Designing a minibinder against a CheY-like response regulator

The target is a CheY-like response regulator receiver protein from Sulfurimonadaceae, possibly one domain of a longer chain. The site lies mainly on helices and mixes hydrophobic, polar and charged side chains.

Target sequence: MTENNIKISSSRLKDISFGMRVLLVEDDPIIQQQLKVFLLRFFAHIDTANNGVEALKLYEKNKYDLIVTDLSMPQMGGIELSIHVKEMDTDQYIIVVSAHFESDKLIDLLNIGVGGFIIKPVDFTLVIKQLTKICQVISNRNELKYLNKILENTNKELQESNIQYQSALNESMNLKKQL

Starting binder, 75 residues: MTLESKIEALADIVWLAKVLGADEEELEKQTEFAIKEIREILEANSREEVVRLVKEAFAKRGDMPDSFRDFVDSL

Predicted starting complex, target first:
């Protein structure tokens, strides 16, 4: 892995991810710091949680574009966390990090609909490529949601204007009849 | 988490801060964090094994800060 490769691929991700919020869920403080140092180069806002229970409390109070979670954690692991999150929002992007992916766990994660997998030890050049693709999809979806909101408001304003125009036309027609 | 995995993660903390463009204050903070953690690992484990792992982790990575290199060289 060369410094030039990570710098070149990182600039595109920085452009896409700037305003996004991330929830990082990791019980090991050294691994949490490693991932946080990495993610802070791309994302403006990172909240951290030490297990799935803490993560859910934060998730209920905040909105996140992306969740990055380990699988094996005390109290609540990443599979159970992902199930709870997807019950609240089926469109929430989740990336799972683990040293081992048994085939039954992979099937569970695919059925839950998680958006990506990172195998430890972390290859950060590969992760940048994976995040670039995922963040592009997130950015496109966020833009579509924003545009749909604008269209909905514009339609409401147009409907209100048509009502006002029809009322003014009726008043004008009534005034002509009195004359 | 294995001893080797801890040491690799600490080296990554320093390396990622450097290569992804952290400012000098942040880079110094992360370097000091990693050095402190390695010294605690040295206290709890075989010095010979920890030193070997630290030097291997450092050698794998180019473009490490001078302060981290000086620390590794002092071991």
């Amino acid at each position: 892995m060369t410094e030039n490769n990570i710098k070149i691929s990182s600039s595109r991700l920085k452009d896409i991810s700037f305003g996004m919020r991330v929830l990082l869920v990791e019980d090991d403080p050294i691994i949490q710091q490693q991932l946080k140092v990495f993610l802070l180069r791309f994302f403006a806002h990172i909240d951290t949680a030490n297990n799935g229970v803490e993560a859910l409390k934060l998730y209920e109070k905040n909105k996140y574009d992306l969740i990055v979670t380990d699988l094996s954690m005390p109290q609540m692991g990443g599979i159970e966390l992902s199930i709870h999150v997807k019950e609240m929002d089926t469109d929430q992007y989740i990336i799972v990090v683990s040293a081992h992916f048994e085939s039954d766990k992979l099937i569970d994660l695919l059925n839950i609909g998680v958006g990506g997998f990172i195998i430890k030890p972390v290859d950060f050049t590969l992760v940048i490529k994976q995040l670039t693709k995922i963040c592009q999809v997130i950015s496109n979806r966020n833009e579509l949601k924003y545009l749909n909101k604008i269209l909905e408001n514009t339609n409401k304003e147009l409907q209100e204007s048509n009502i006002q125009y029809q009322s003014a036309l009726n008043e004008s027609m009534n005034l002509k009849k009195q004359l | 988490m294995t001893l080797e995995s801890k040491i690799e993660a600490l080296a990554d903390i320093v390396w990622l801060a450097k290569v992804l463009g952290a400012d000098e204050e942040e880079l110094e903070k992360q370097t000091e964090f990693a050095i402190k953690e390695i010294r605690e690992i040295l206290e709890a484990n075989s010095r010979e094994e920890v030193v070997r792992l630290v030097k291997e982790a450092f050698a794998k990575r180019g473009d490490m800060p001078d302060s981290f290199r000086d620390f590794v060289d002092s071991l």

Nothing here is measured: structures and outcomes alike come from computer prediction. Each design is built on the baseline, the best binder so far, and compared with it. Replacements are always in the binder.

1. What happens with histidine in place of Ala9 and threonine in place of Ile13? In the binder's first helix, Ala9 grazes the target's Ile30, Ile31 and Gln34, while Ile13 packs against Gln33 and Gln34. Computed binding falls sharply, and no reliable pose emerges. Crowding at position 9 or lost hydrophobic surface at 13 could be responsible.

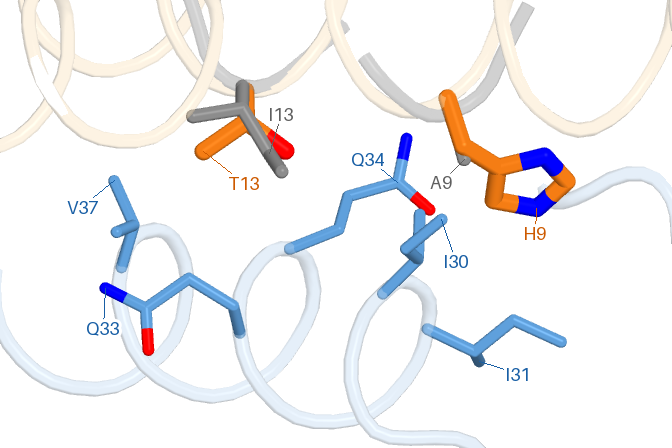
Histidine replaces Ala9 and threonine replaces Ile13 near the target's Ile30, Gln33 and Gln34, with old side chains gray, new ones orange and target residues blue. Each close-up shows one of several predicted models, with close polar atoms joined by dashes; a bond that most other predictions lack is treated as absent in the text.

2. How about glutamate in place of Asp63, a loop residue lying against the target's like-charged Glu3? This design outperforms in silico and becomes the baseline. Glu63 stays near Glu3 but adds a backbone hydrogen bond to it and a salt bridge to the target's Lys7. The binder's Trp15 and Gly62 also gain hydrogen bonds to Glu3. The extra methylene probably brings the carboxylate within reach of the lysine.

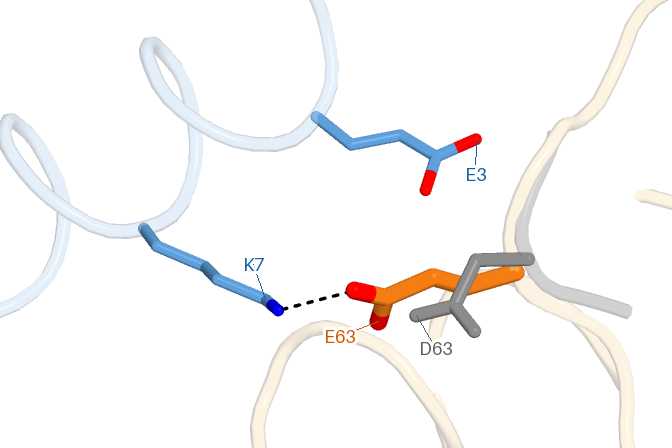
Glutamate replaces Asp63 beside the target's Glu3 and Lys7.

3. What comes of serine in place of Thr2 and isoleucine in place of Val19? Thr2 has no lasting target contact; Val19, in the first helix, rests on the target's Glu3. Computed binding holds about level. Ile19 packs on the target's Ile6 and Lys7 instead, and the binder's Met1 picks up Ile30, apparently a rearrangement with no net benefit.

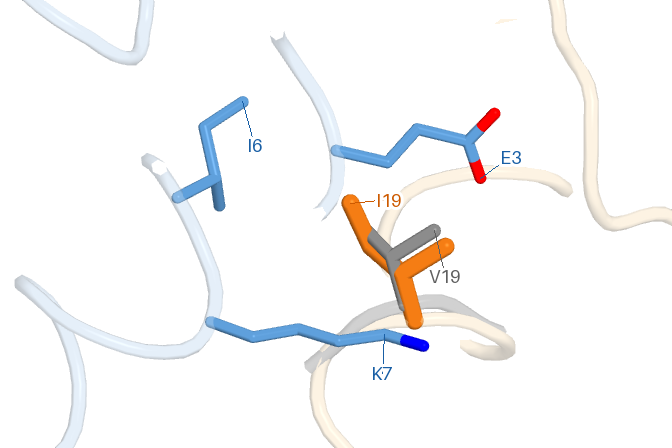
Isoleucine replaces Val19 near the target's Glu3, Ile6 and Lys7.

4. Does arginine in place of Lys6, which leans on the target's Ile30 from the first helix, make a difference? The design performs much like the baseline in silico. Arginine keeps the positive charge but only skims Ile30, suggesting that this contact contributes little.

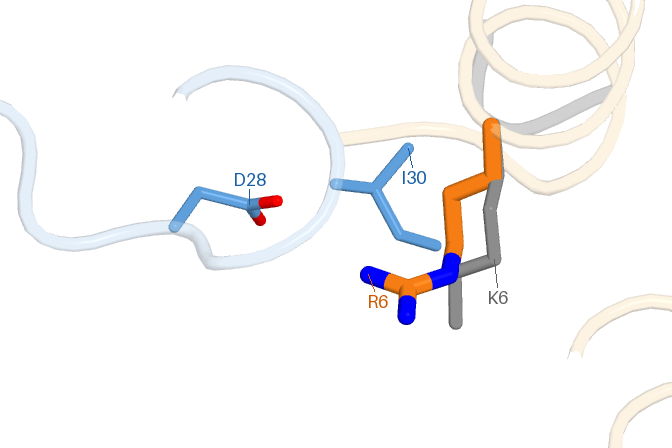
Arginine replaces Lys6 near the target's Asp28 and Ile30.

5. One turn along, Leu10 also packs on the target's Ile30, so what does methionine in place of Leu10 do? Computed binding goes down. Methionine touches the same residue, so the contacts offer no explanation; branched leucine may simply fit more firmly than a flexible chain.

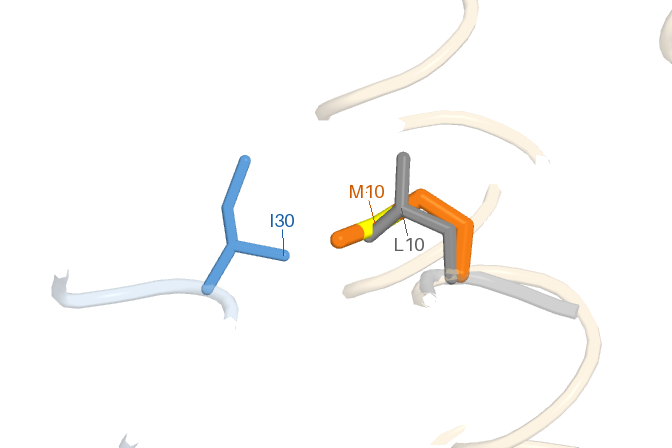
Methionine replaces Leu10 beside the target's Ile30.

6. What about valine in place of Ala22, a loop residue that just brushes the target's Arg41? This design is expected to be a weaker binder, even though valine now packs on Arg41. Its branched side chain may strain the loop at a cost the added contact cannot repay.

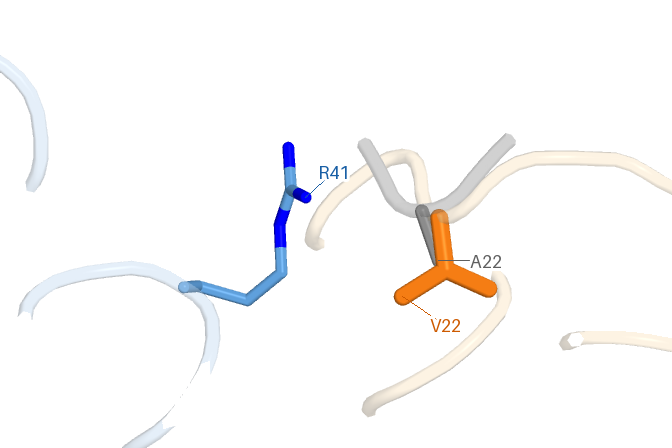
Valine replaces Ala22 beside the target's Arg41.

7. How does glutamate in place of Asp12 fare? From the first helix, Asp12 hydrogen-bonds to the target's Gln34 and packs on both it and Phe124. The design underperforms badly in silico. Glu12 keeps Phe124 but loses Gln34 altogether, while the binder's Val19 gains Lys7. The charge is the same, so the longer chain probably overshoots its hydrogen-bond partner.

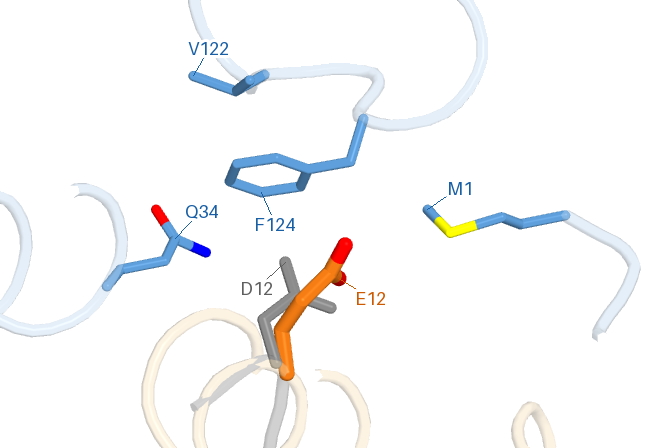
Glutamate replaces Asp12 near the target's Gln34 and Phe124.

8. What follows from valine in place of Asp23 and alanine in place of Gly62? Both sit in loops, Asp23 grazing the target's Arg41 and Gly62 making a backbone hydrogen bond to Glu3. Computed binding barely moves. Val23 has no lasting target contact, and Ala62 keeps the bond, plausibly because it needs no particular side chain.

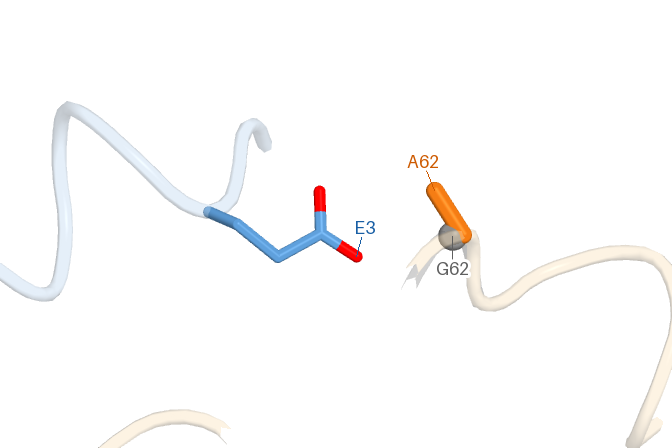
Alanine replaces Gly62 beside the target's Glu3.

9. And if alanine in place of Gly62, that same partner of Glu3, comes with leucine in place of Met1, which packs on the target's Ile31? The design is expected to bind about as well as the baseline. Both contacts survive, and leucine seems to offer Ile31 an equivalent hydrophobic surface.

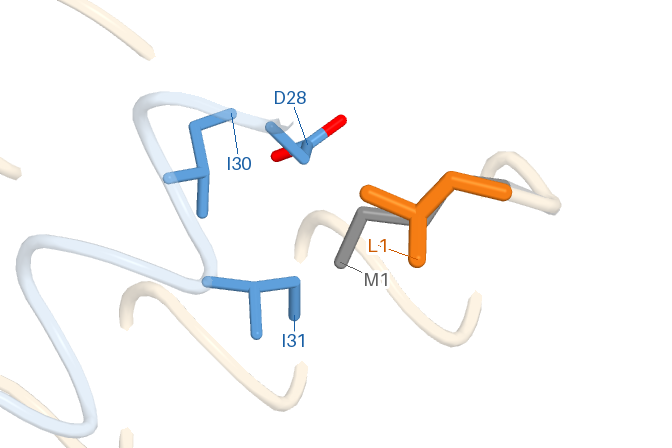
Leucine replaces Met1 near the target's Asp28, Ile30 and Ile31.

10. What of histidine in place of Met1 and serine in place of Ala9? Met1 lies on the target's Ile31, and Ala9 lightly touches Ile30, Ile31 and Gln34. Computed binding drops. His1 makes no lasting contact, and Ser9 brushes only Ile30 and Gln34. Both polar replacements give up Ile31, a plausible cause, though their effects cannot be separated.

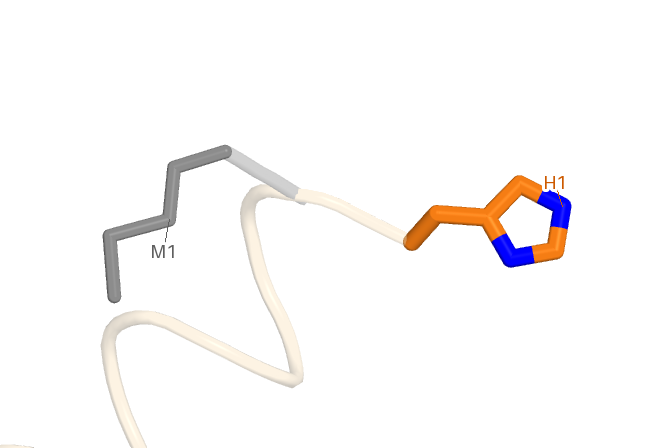
Histidine replaces Met1, with the old binder laid onto the new pose and no target residue close enough to draw.

11. Where does phenylalanine in place of Trp15 lead? This first-helix tryptophan hydrogen-bonds to the target's Glu3 and packs on Glu3 and Ile6. The result underperforms in silico. Phenylalanine, lacking the indole NH, keeps only Ile6. The binder's Gly62 and Glu63 also lose their backbone bonds to Glu3, and the salt bridge to Lys7 disappears, so tryptophan likely steadies this whole network.

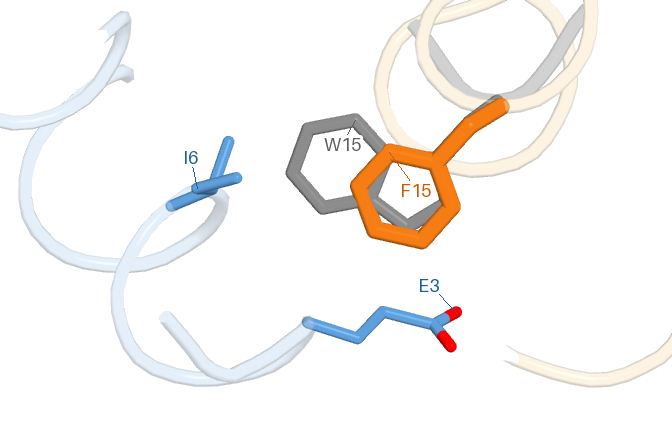
Phenylalanine replaces Trp15 near the target's Glu3 and Ile6.

12. What is the effect of tyrosine in place of Lys6 and phenylalanine in place of Leu16? Lys6 touches the target's Ile30, while Leu16, midway along the first helix, packs against Phe38 and Phe124. The design is expected to be a far weaker binder, and its pose is uncertain. A ring at 16 may crowd the target's phenylalanines, but tyrosine could also be responsible.

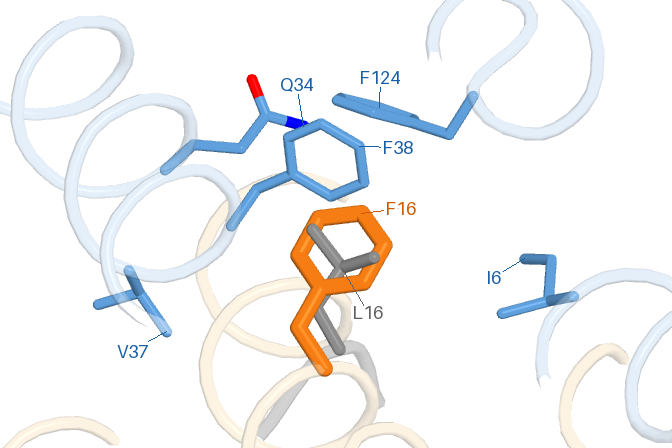
Phenylalanine replaces Leu16 near the target's Val37, Phe38 and Phe124.

13. How do isoleucine in place of Ala11 and tyrosine in place of Phe33 work out? Ala11, in the first helix, has no lasting target contact; Phe33, in the second, packs on the target's Gln33. Computed binding goes up, and this design becomes the baseline. Ile11 stays off the target, Tyr33 keeps Gln33, and the binder's Val19 gains Lys7. Isoleucine might firm up the fold, or tyrosine's hydroxyl might suit polar surroundings, but neither is tested alone.

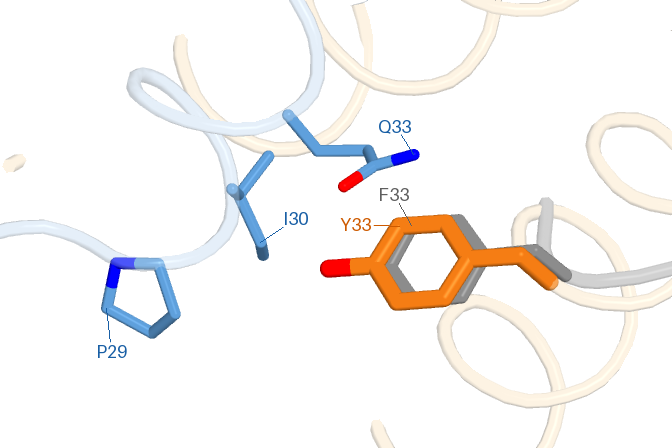
Tyrosine replaces Phe33 near the target's Pro29, Ile30 and Gln33.

14. Do histidine in place of Lys18 and glutamate in place of Asp73 matter? The old residues, in the first and fourth helices, have no lasting target contact. Computed binding stays about the same. The new ones also keep off the target, which probably explains the tolerance, although the binder's Val19 loses its contact with Lys7.

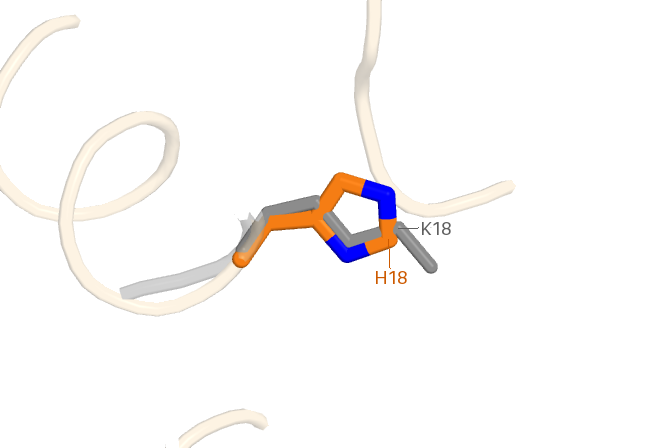
Histidine replaces Lys18, with no target residue close enough to draw.

15. What does phenylalanine in place of Ile41 bring, at a second-helix position with no regular target contact? In silico, it roughly ties the baseline. The ring does reach the target's Ile30, but this peripheral contact seems to add little.

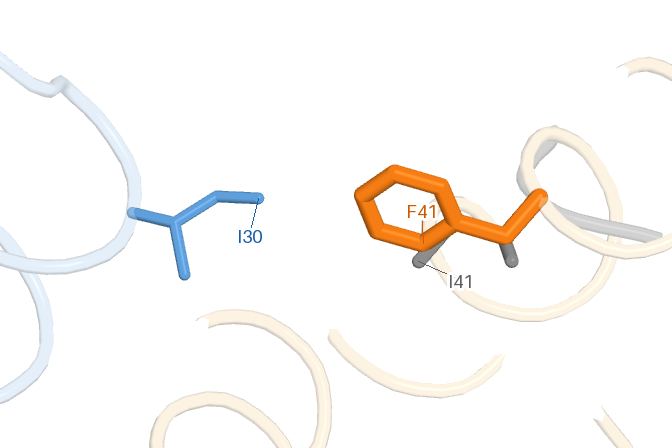
Phenylalanine replaces Ile41 near the target's Ile30.

16. What about valine in place of Leu20? At the end of the first helix, Leu20 nestles among the target's Ile6, Phe38, Arg41 and Phe42, with a backbone hydrogen bond to Lys14. Computed binding plunges. Valine touches only Arg41, through packing and a backbone bond, and the binder's Ala22 loses its hold on that arginine. Valine is probably too short to fill this hydrophobic pocket.

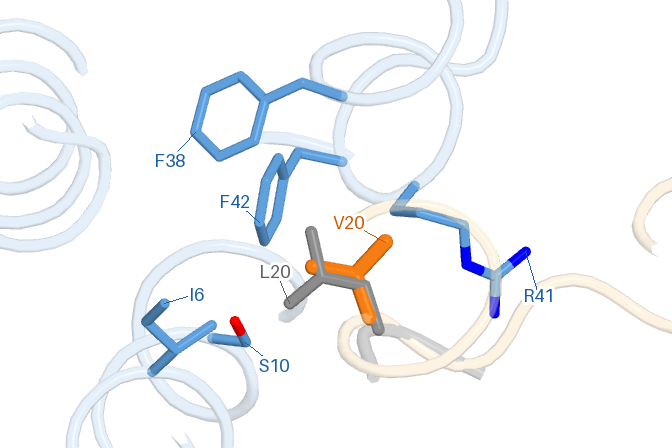
Valine replaces Leu20 near the target's Ile6, Phe38, Arg41 and Phe42.

17. What happens with glutamine in place of Leu16 and valine in place of Ala22? Leu16 packs on the target's Phe38 and Phe124, and in this baseline Ala22 packs on Arg41. The design underperforms severely in silico, with no dependable pose. Valine alone gave a smaller loss on the earlier baseline, so a polar amide against the aromatic rings probably adds to the damage.

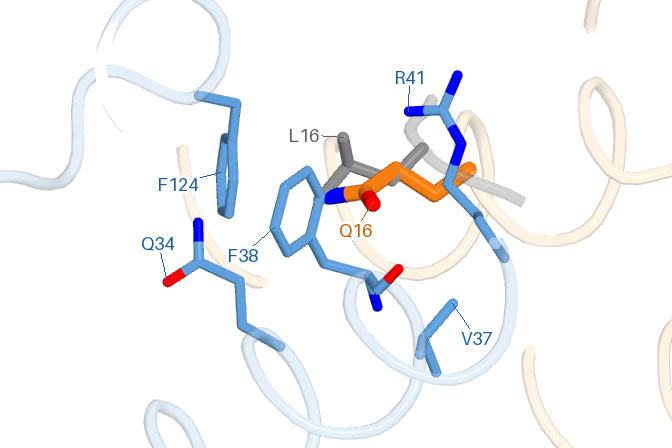
Glutamine replaces Leu16 near the target's Val37, Phe38 and Phe124.

The best overall is design 13, which carries Ile11, Tyr33 and Glu63. It has a confidently predicted interface and is expected to be a stronger binder than the starting sequence.

Its sequence: MTLESKIEALIDIVWLAKVLGADEEELEKQTEYAIKEIREILEANSREEVVRLVKEAFAKRGEMPDSFRDFVDSL

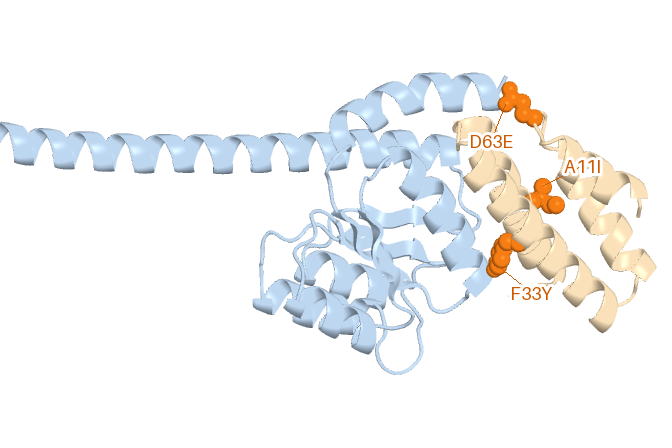
The final complex shows the target in pale blue and the binder in pale orange, with side chains that differ from the start as orange spheres.

What, then, does this target want from a binder? The predictions favor a helix with leucine at 20 to fill the pocket around the target's Ile6, Phe38 and Phe42, and a short aspartate at 12 to hydrogen-bond with Gln34. They also favor tryptophan at 15 and glutamate at 63 to engage the target's Glu3 and Lys7, leucine at 10 against Ile30, and alanine at 22. Leu16, Ile13, Ala9 and a hydrophobic residue at 1 look worth keeping, though the evidence comes from paired replacements; Ile11 and Tyr33 are likewise supported only together.

The predictions argue against shortening Leu20, lengthening Asp12, removing Trp15's hydrogen-bond donor and, less certainly, placing polar groups against the target's hydrophobic patches. Extra contact alone, as with valine at 22 or phenylalanine at 41, brings no computed gain.